# Binder variants against a TIGR01841 family phasin

The target was a TIGR01841 family phasin from a Gammaproteobacteria bacterium.

Target sequence: MKSNQFDFTKMFQQFDLQEMTKKMQEAFNFDFSAINEAQSKNLEVMMSTNKAFADGAQAVLEKQAEMFQAAMKEASTAASELAGSGSPQEVATKQAELMKVAYETALKNIAEISEMAKKTQDEVSEKISARIAESMQELKDSMAKIS

Starting minibinder sequence: SSSSSSKSGKGLSKKERKKMKAKIIILLILSVEINLFLLKHQVSLAGGNADPNVIEAAEEAAALMKEINSGPHTLKEAKKMKKKFKKIKKKVKN

The two are predicted to dock like this:
Amino acid sequence: MKSNQFDFTKMFQQFDLQEMTKKMQEAFNFDFSAINEAQSKNLEVMMSTNKAFADGAQAVLEKQAEMFQAAMKEASTAASELAGSGSPQEVATKQAELMKVAYETALKNIAEISEMAKKTQDEVSEKISARIAESMQELKDSMAKIS
Amino acid sequence: SSSSSSKSGKGLSKKERKKMKAKIIILLILSVEINLFLLKHQVSLAGGNADPNVIEAAEEAAALMKEINSGPHTLKEAKKMKKKFKKIKKKVKN
Repeated sequence: MKSNQFDFTKMFQQFDLQEMTKKMQEAFNFDFSAINEAQSKNLEVMMSTNKAFADGAQAVLEKQAEMFQAAMKEASTAASELAGSGSPQEVATKQAELMKVAYETALKNIAEISEMAKKTQDEVSEKISARIAESMQELKDSMAKIS
Repeated sequence: SSSSSSKSGKGLSKKERKKMKAKIIILLILSVEINLFLLKHQVSLAGGNADPNVIEAAEEAAALMKEINSGPHTLKEAKKMKKKFKKIKKKVKN
């Protein structure tokens, strides 16, 4: 059920009118090769952008793991510093300072993750826009040849 | 330019050849436009944050492509599919 809604490799289908293509080639001497090439390039861009999304997602996961490991190291250091404190007031003050630093670090990490994701989205969107413009021109040129 | 070849179209009248040509052109253009529509919305759909209207339109466009590939069609059916895709595109703003 859930695997078929967003399977982009299955959403792209090349034009497949094998019987009609054969009859049109015989009757009109029309070569579909330019249209097939354009569709193949569109599929290549679809697959390339899927790979770019996967690579970008992997990079984000790796960065998040690094951030988590750094946060655990900082928490361990904070626990050691608190264990050495003498008065309840000193512990409370130090806890508040450590919480402030952790909050600021979390905000910085969120910003870094957001920028990584934006870079991937921008690169992919640029590639898609360029291919769409090329495809439209190729289609217009091919249709002019059918006259 | 190919008027002398009208007899080489075995069993097809000039009128039938014209209808067959028109049908194939409509289906070719439609198939390319459907795939470009899906490509255009790939980023939104891949992210899972797509507007429900975009999700619905993409599903309908993919189903229309399956219909195009599922068998022979008449010229009337090809024109109907073209109108259907036009309605699908209207569900989303580019």

All structures and binding outcomes here came from a structure prediction model, and none was measured experimentally.

## 1. L38G and L39F

Together, L38G and L39F were predicted to be very harmful relative to the starting design, the initial lead. In the binder's first helix, Leu38 had rested against target Met11 and Phe12, and Leu39 against target Val45, Met46, Ile128 and Arg131. The variant could not be placed reliably on the target. Glycine removes a nonpolar side chain and favors helices poorly, while phenylalanine adds a rigid ring, so either change could have been responsible.

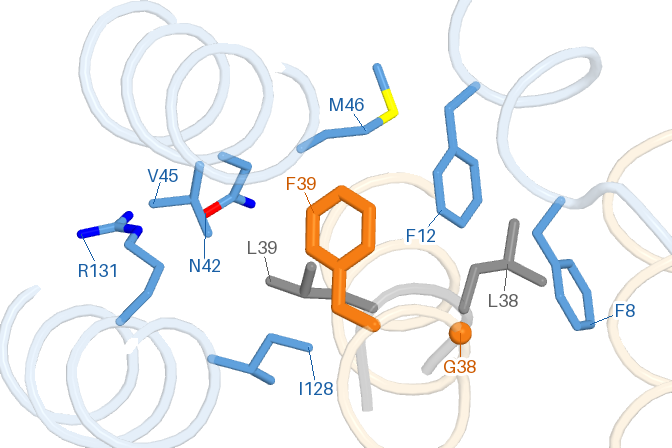
L38G and L39F near target Phe12, Val45, Met46 and Ile128, with old side chains in gray, new ones in orange and target residues in blue. In every panel, a dashed line is a polar contact in that particular model; the text counts only contacts that most of the models share.

## 2. L27E

L27E was predicted to do severe harm. Binder Leu27, in the first helix, had touched target Phe15, and with glutamate the binding arrangement became uncertain. A charged carboxylate was probably a poor neighbor for that aromatic ring.

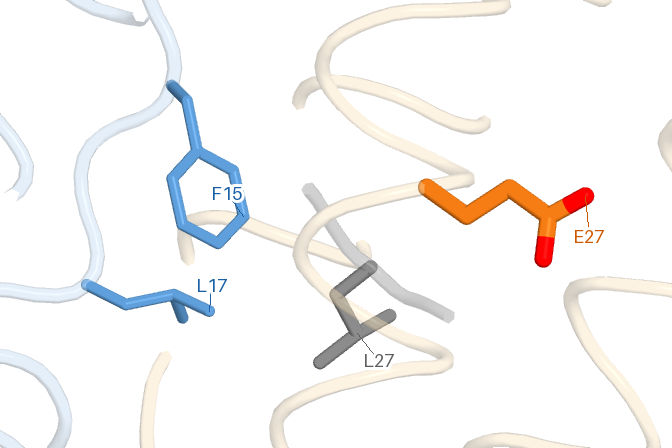
L27E overlaid on the lead's pose, beside target Phe15 and Leu17.

## 3. K21G and A58S

The combination of K21G and A58S was predicted to be harmful. Lys21 in the binder's first helix had lain against target Phe28, whereas Ala58 in the second only grazed target Met11. No dependable pose emerged. Both changes reduce helix propensity and glycine removes lysine's aliphatic stem, but their effects could not be separated.

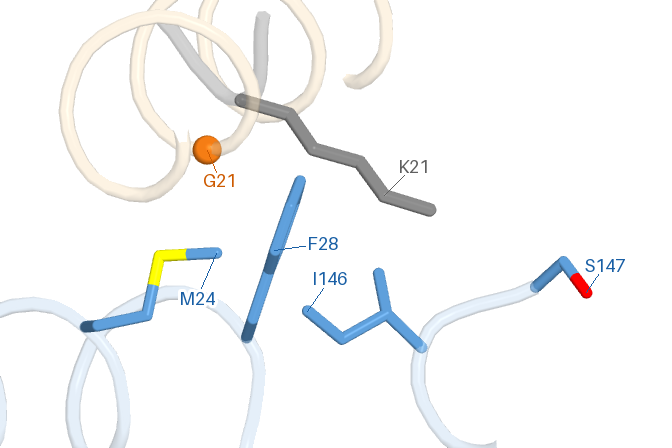
K21G with target Met24, Phe28, Ile146 and Ser147.

## 4. L39S

On its own, L39S was predicted to be highly harmful, leaving the binder's position unresolved. Serine is small and polar, and presumably could not fill the space that binder Leu39 occupied among target Val45, Met46, Ile128 and Arg131.

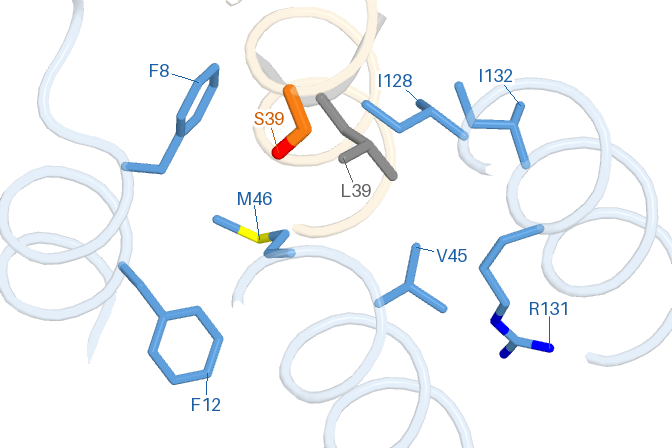
L39S among target Val45, Met46, Ile128 and Arg131.

## 5. I24Q and S31D

Pairing I24Q with S31D was predicted to be very harmful. Along the binder's first helix, Ile24 had met target Met20 and Met24, and Ser31 had met target Phe15. The variant had no trustworthy placement. An amide beside methionines or a charge beside phenylalanine could each have been unfavorable, and neither was tested alone.

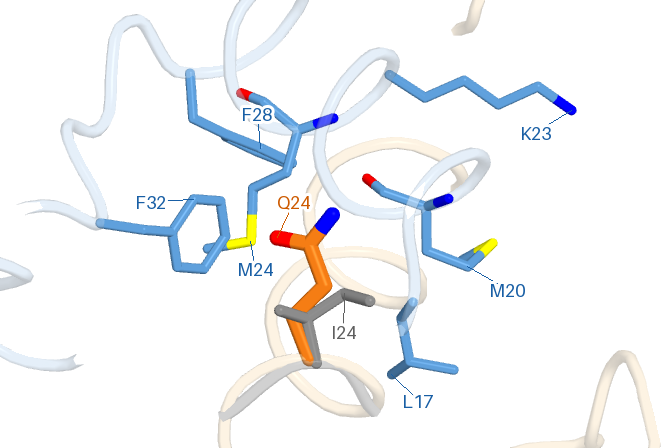
I24Q superimposed on the lead's pose, near target Met20, Met24 and Phe32.

## 6. V32Q

V32Q was predicted to be harmful. Binder Val32, in the first helix, had contacted target Gln39 and Leu139. Glutamine retained only Leu139, and farther along the helix binder Val43 lost target Gln121. The longer, polar side chain may have fitted this partly nonpolar site less well than compact valine.

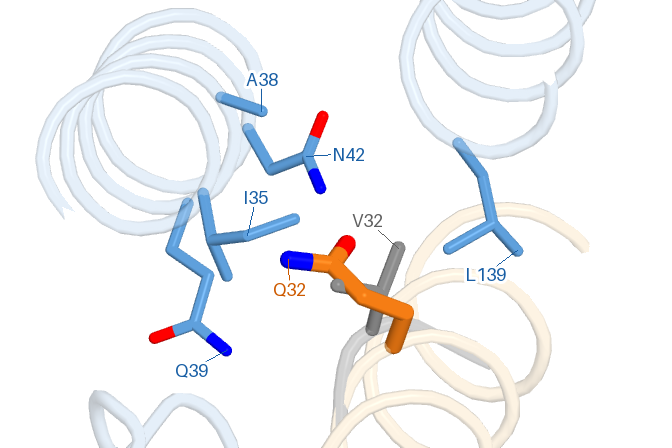
V32Q with target Ile35, Gln39, Asn42 and Leu139.

## 7. L39I

The substitution L39I was predicted to cause substantial harm. The model no longer settled on a pose, so the contacts of binder Leu39 with target Val45, Met46, Ile128 and Arg131 could not be confirmed for isoleucine. Isoleucine matches leucine in size and hydrophobicity but branches closer to the backbone. Together with the serine result, this suggested that the site depended on shape as well as nonpolar character.

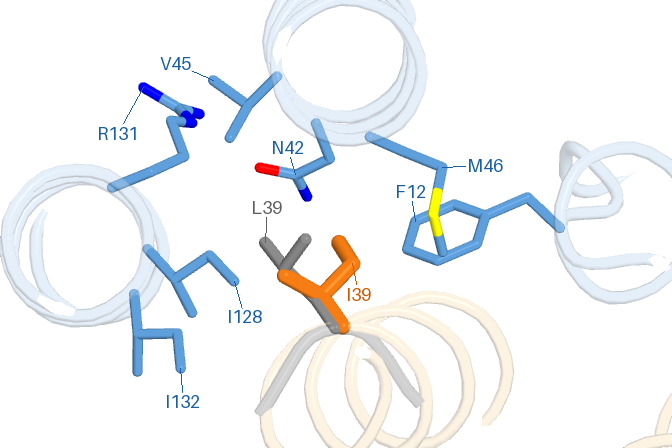
L39I laid over the lead's pose, among target Val45, Met46, Ile128 and Arg131.

## 8. N69I

N69I was predicted to be strongly harmful. Asn69, in the binder's second helix, had hydrogen-bonded to the backbone of target Gln14 and Asp16 and also leaned against Asp16. The variant's docking was unreliable. Isoleucine's side chain cannot form hydrogen bonds, so the change probably removed a polar anchor.

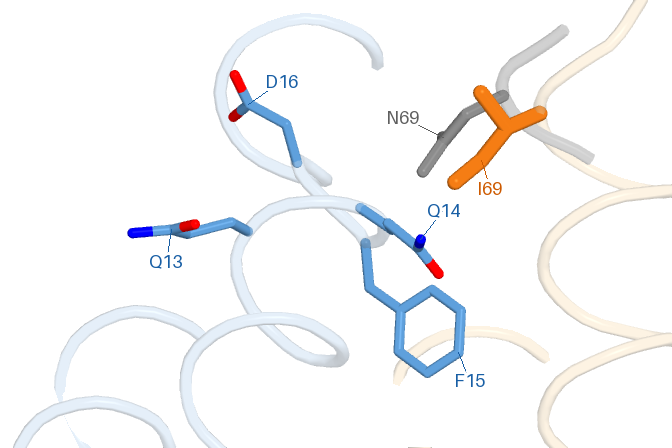
N69I beside target Gln13, Gln14, Phe15 and Asp16.

## 9. G47T

G47T was predicted to be helpful, and this variant became the current lead. Gly47, late in the binder's first helix, had made no consistent target contact, whereas threonine reached target Phe53. Elsewhere, binder Ser31 gained a hydrogen bond to target Gln39. Binder Gln42 exchanged its hydrogen bond to target Thr49 for a packing contact and lost target Ile128. Added surface against the Phe53 ring plausibly contributed to the gain, though these other adjustments may also have mattered.

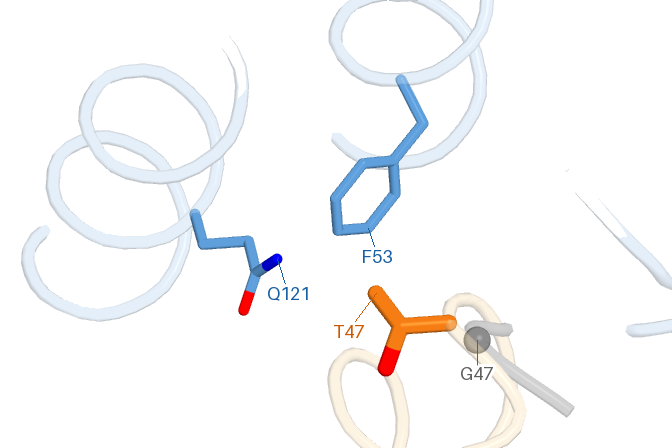
G47T with target Phe53 and Gln121.

## 10. M65I

Against the current lead carrying G47T, M65I was predicted to be harmful. Met65 in the binder's second helix had only brushed target Gln13, and isoleucine made similarly faint contact with target Gln14 and Phe15. The pose moved, and the hydrogen bond from binder Ser31 to target Gln39 disappeared. The weak local contacts did not explain the result, which may have reflected that wider movement.

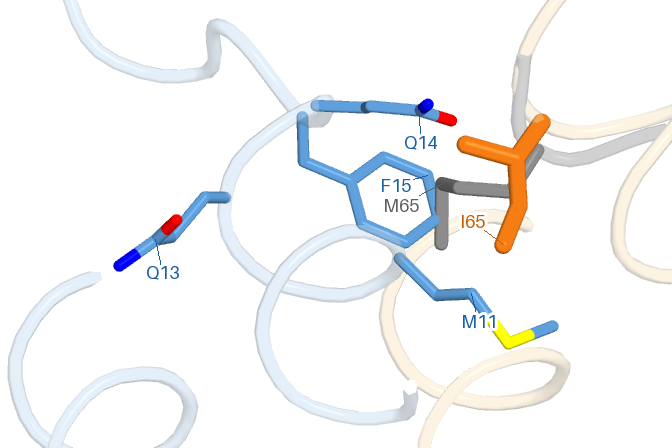
M65I near target Met11, Gln13, Gln14 and Phe15.

## 11. V43H

For V43H, the predicted effect was very harmful. In the current lead, Val43 of the binder's first helix sat against target Phe53 and Gln121. With histidine, the complex could not be modelled with confidence. Its larger, more polar ring was probably difficult to accommodate there.

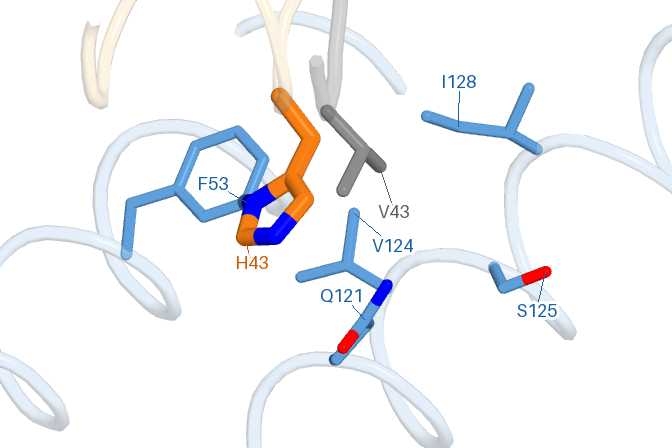
V43H among target Phe53, Gln121, Val124 and Ile128.

## 12. K21M

K21M was predicted to be harmful. Binder Lys21 had only marginal contact with target Met24 and Ile146 in the current lead. Methionine settled against target Phe28 and Phe30, but the hydrogen bond between binder Ser31 and target Gln39 was again lost. New nonpolar contacts thus did not guarantee improvement. The lost bond may have contributed, although its link to this distant change was unclear.

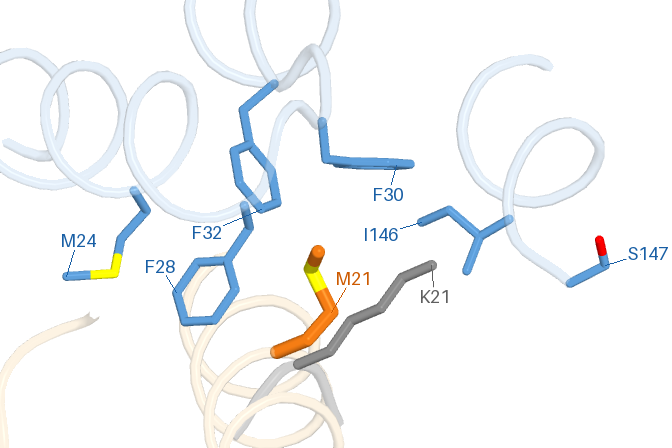
K21M with target Met24, Phe28, Phe30 and Ile146.

## 13. L27N

L27N was predicted to be severely harmful. Binder Leu27 only skimmed target Phe15 in the current lead, and asparagine instead met target Met24 in a displaced pose. Binder Lys23, Ile25 and Asn35 gained contacts with target Phe28, Met143 and Asn42, respectively, while binder Ile29, Val32 and Leu36 lost target Leu139, Gln39 and Ser135. Since glutamate had also fared badly, a nonpolar residue here may have helped to hold the helix in position despite little direct contact.

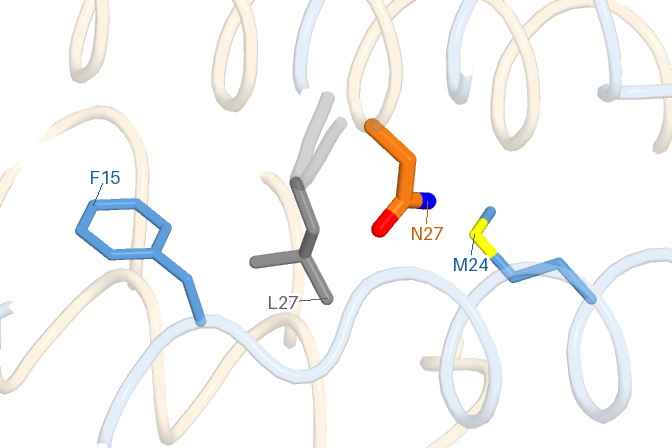
L27N with target Phe15 and Met24.

## 14. I24A and A46T

I24A and A46T were jointly predicted to be helpful, and the current lead now carried both alongside G47T. In the binder's first helix, Ile24 had contacted target Met20, Met24 and Phe32, of which alanine kept only Met24. Ala46 had contacted target Phe8 and Phe53, and threonine kept only Phe53. The pose also shifted. These reduced contacts did not account for the improvement. The helix may have seated better overall, but neither change could be credited individually.

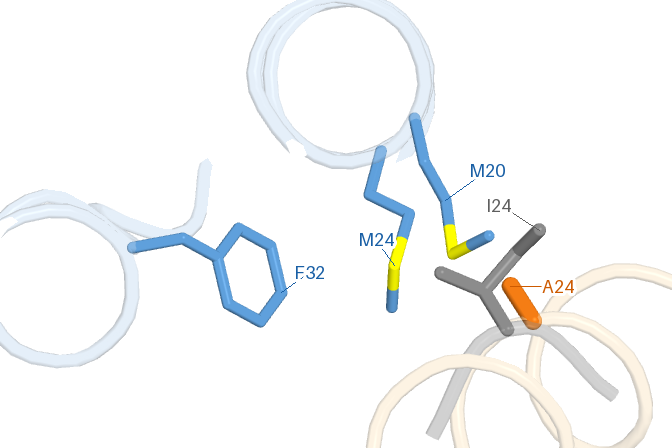
I24A with target Met20, Met24 and Phe32.

## 15. N35M

N35M was predicted to be helpful and was added to the current lead. Asn35, midway along the binder's first helix, had touched target Phe12. Methionine instead lay among target Phe15, Gln39, Asn42, Leu43 and Met46. Binder Leu12 gained contact with target Phe28, binder Arg17 formed a hydrogen bond to that residue's backbone, and binder Lys21 lost contact with it. Binder Ala24 also reached target Phe32. The long, flexible, nonpolar methionine probably filled a pocket that asparagine had left largely unused.

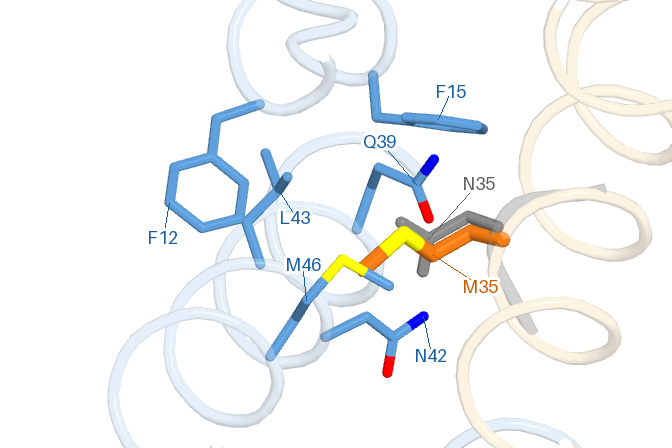
N35M among target Phe12, Phe15, Gln39, Asn42, Leu43 and Met46.

## Final design and target preferences

The best design combined I24A, N35M, A46T and G47T. It was predicted to be far better than the starting design, and its interface was modelled with confidence.

Final sequence: SSSSSSKSGKGLSKKERKKMKAKAIILLILSVEIMLFLLKHQVSLTTGNADPNVIEAAEEAAALMKEINSGPHTLKEAKKMKKKFKKIKKKVKN

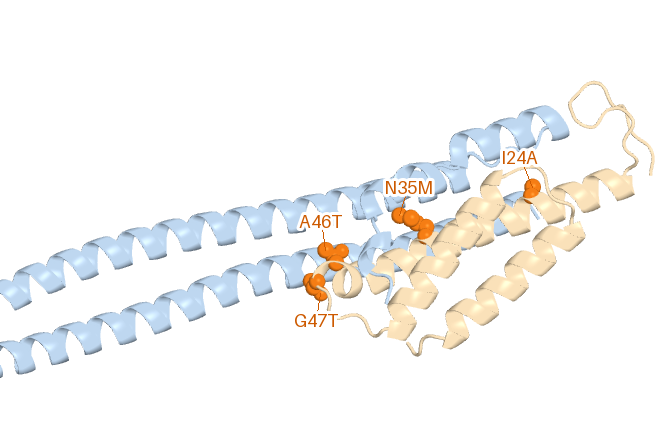
The final complex, with the target in pale blue, the binder in pale orange and side chains that differ from the start as orange spheres.

The predictions favored a mostly nonpolar face on the binder's first helix. At its center were Met35 in the pocket around target Phe15, Leu43 and Met46, Leu39 against target Asn42 and Met46, and compact Val32 against target Gln39 and Leu139. Binder Val43, Thr46 and Thr47 presented small, branched side chains to target Phe53. Binder Leu28, never varied, contacted a broad patch including target Leu17, Met20, Met24 and Phe32, while Leu38 covered target Phe6, Met11 and Phe15. Alanine at binder position 24 was favored together with Thr46.

Polar groups belonged where they had partners: binder Asn69 with the backbone of target Gln14, Arg17 with the backbone of target Phe28, and Gln42 with target Asn50 and the Met46 backbone. Binder Ser31 also hydrogen-bonded through its backbone to target Gln39.

The predictions argued against polar or charged replacements at binder positions 27 and 32, histidine at 43, and serine or even isoleucine at 39. They also disfavored added hydrophobicity in the wrong place, preferring Lys21 to methionine and Asn69 to isoleucine, and they favored keeping Met65 over branched isoleucine.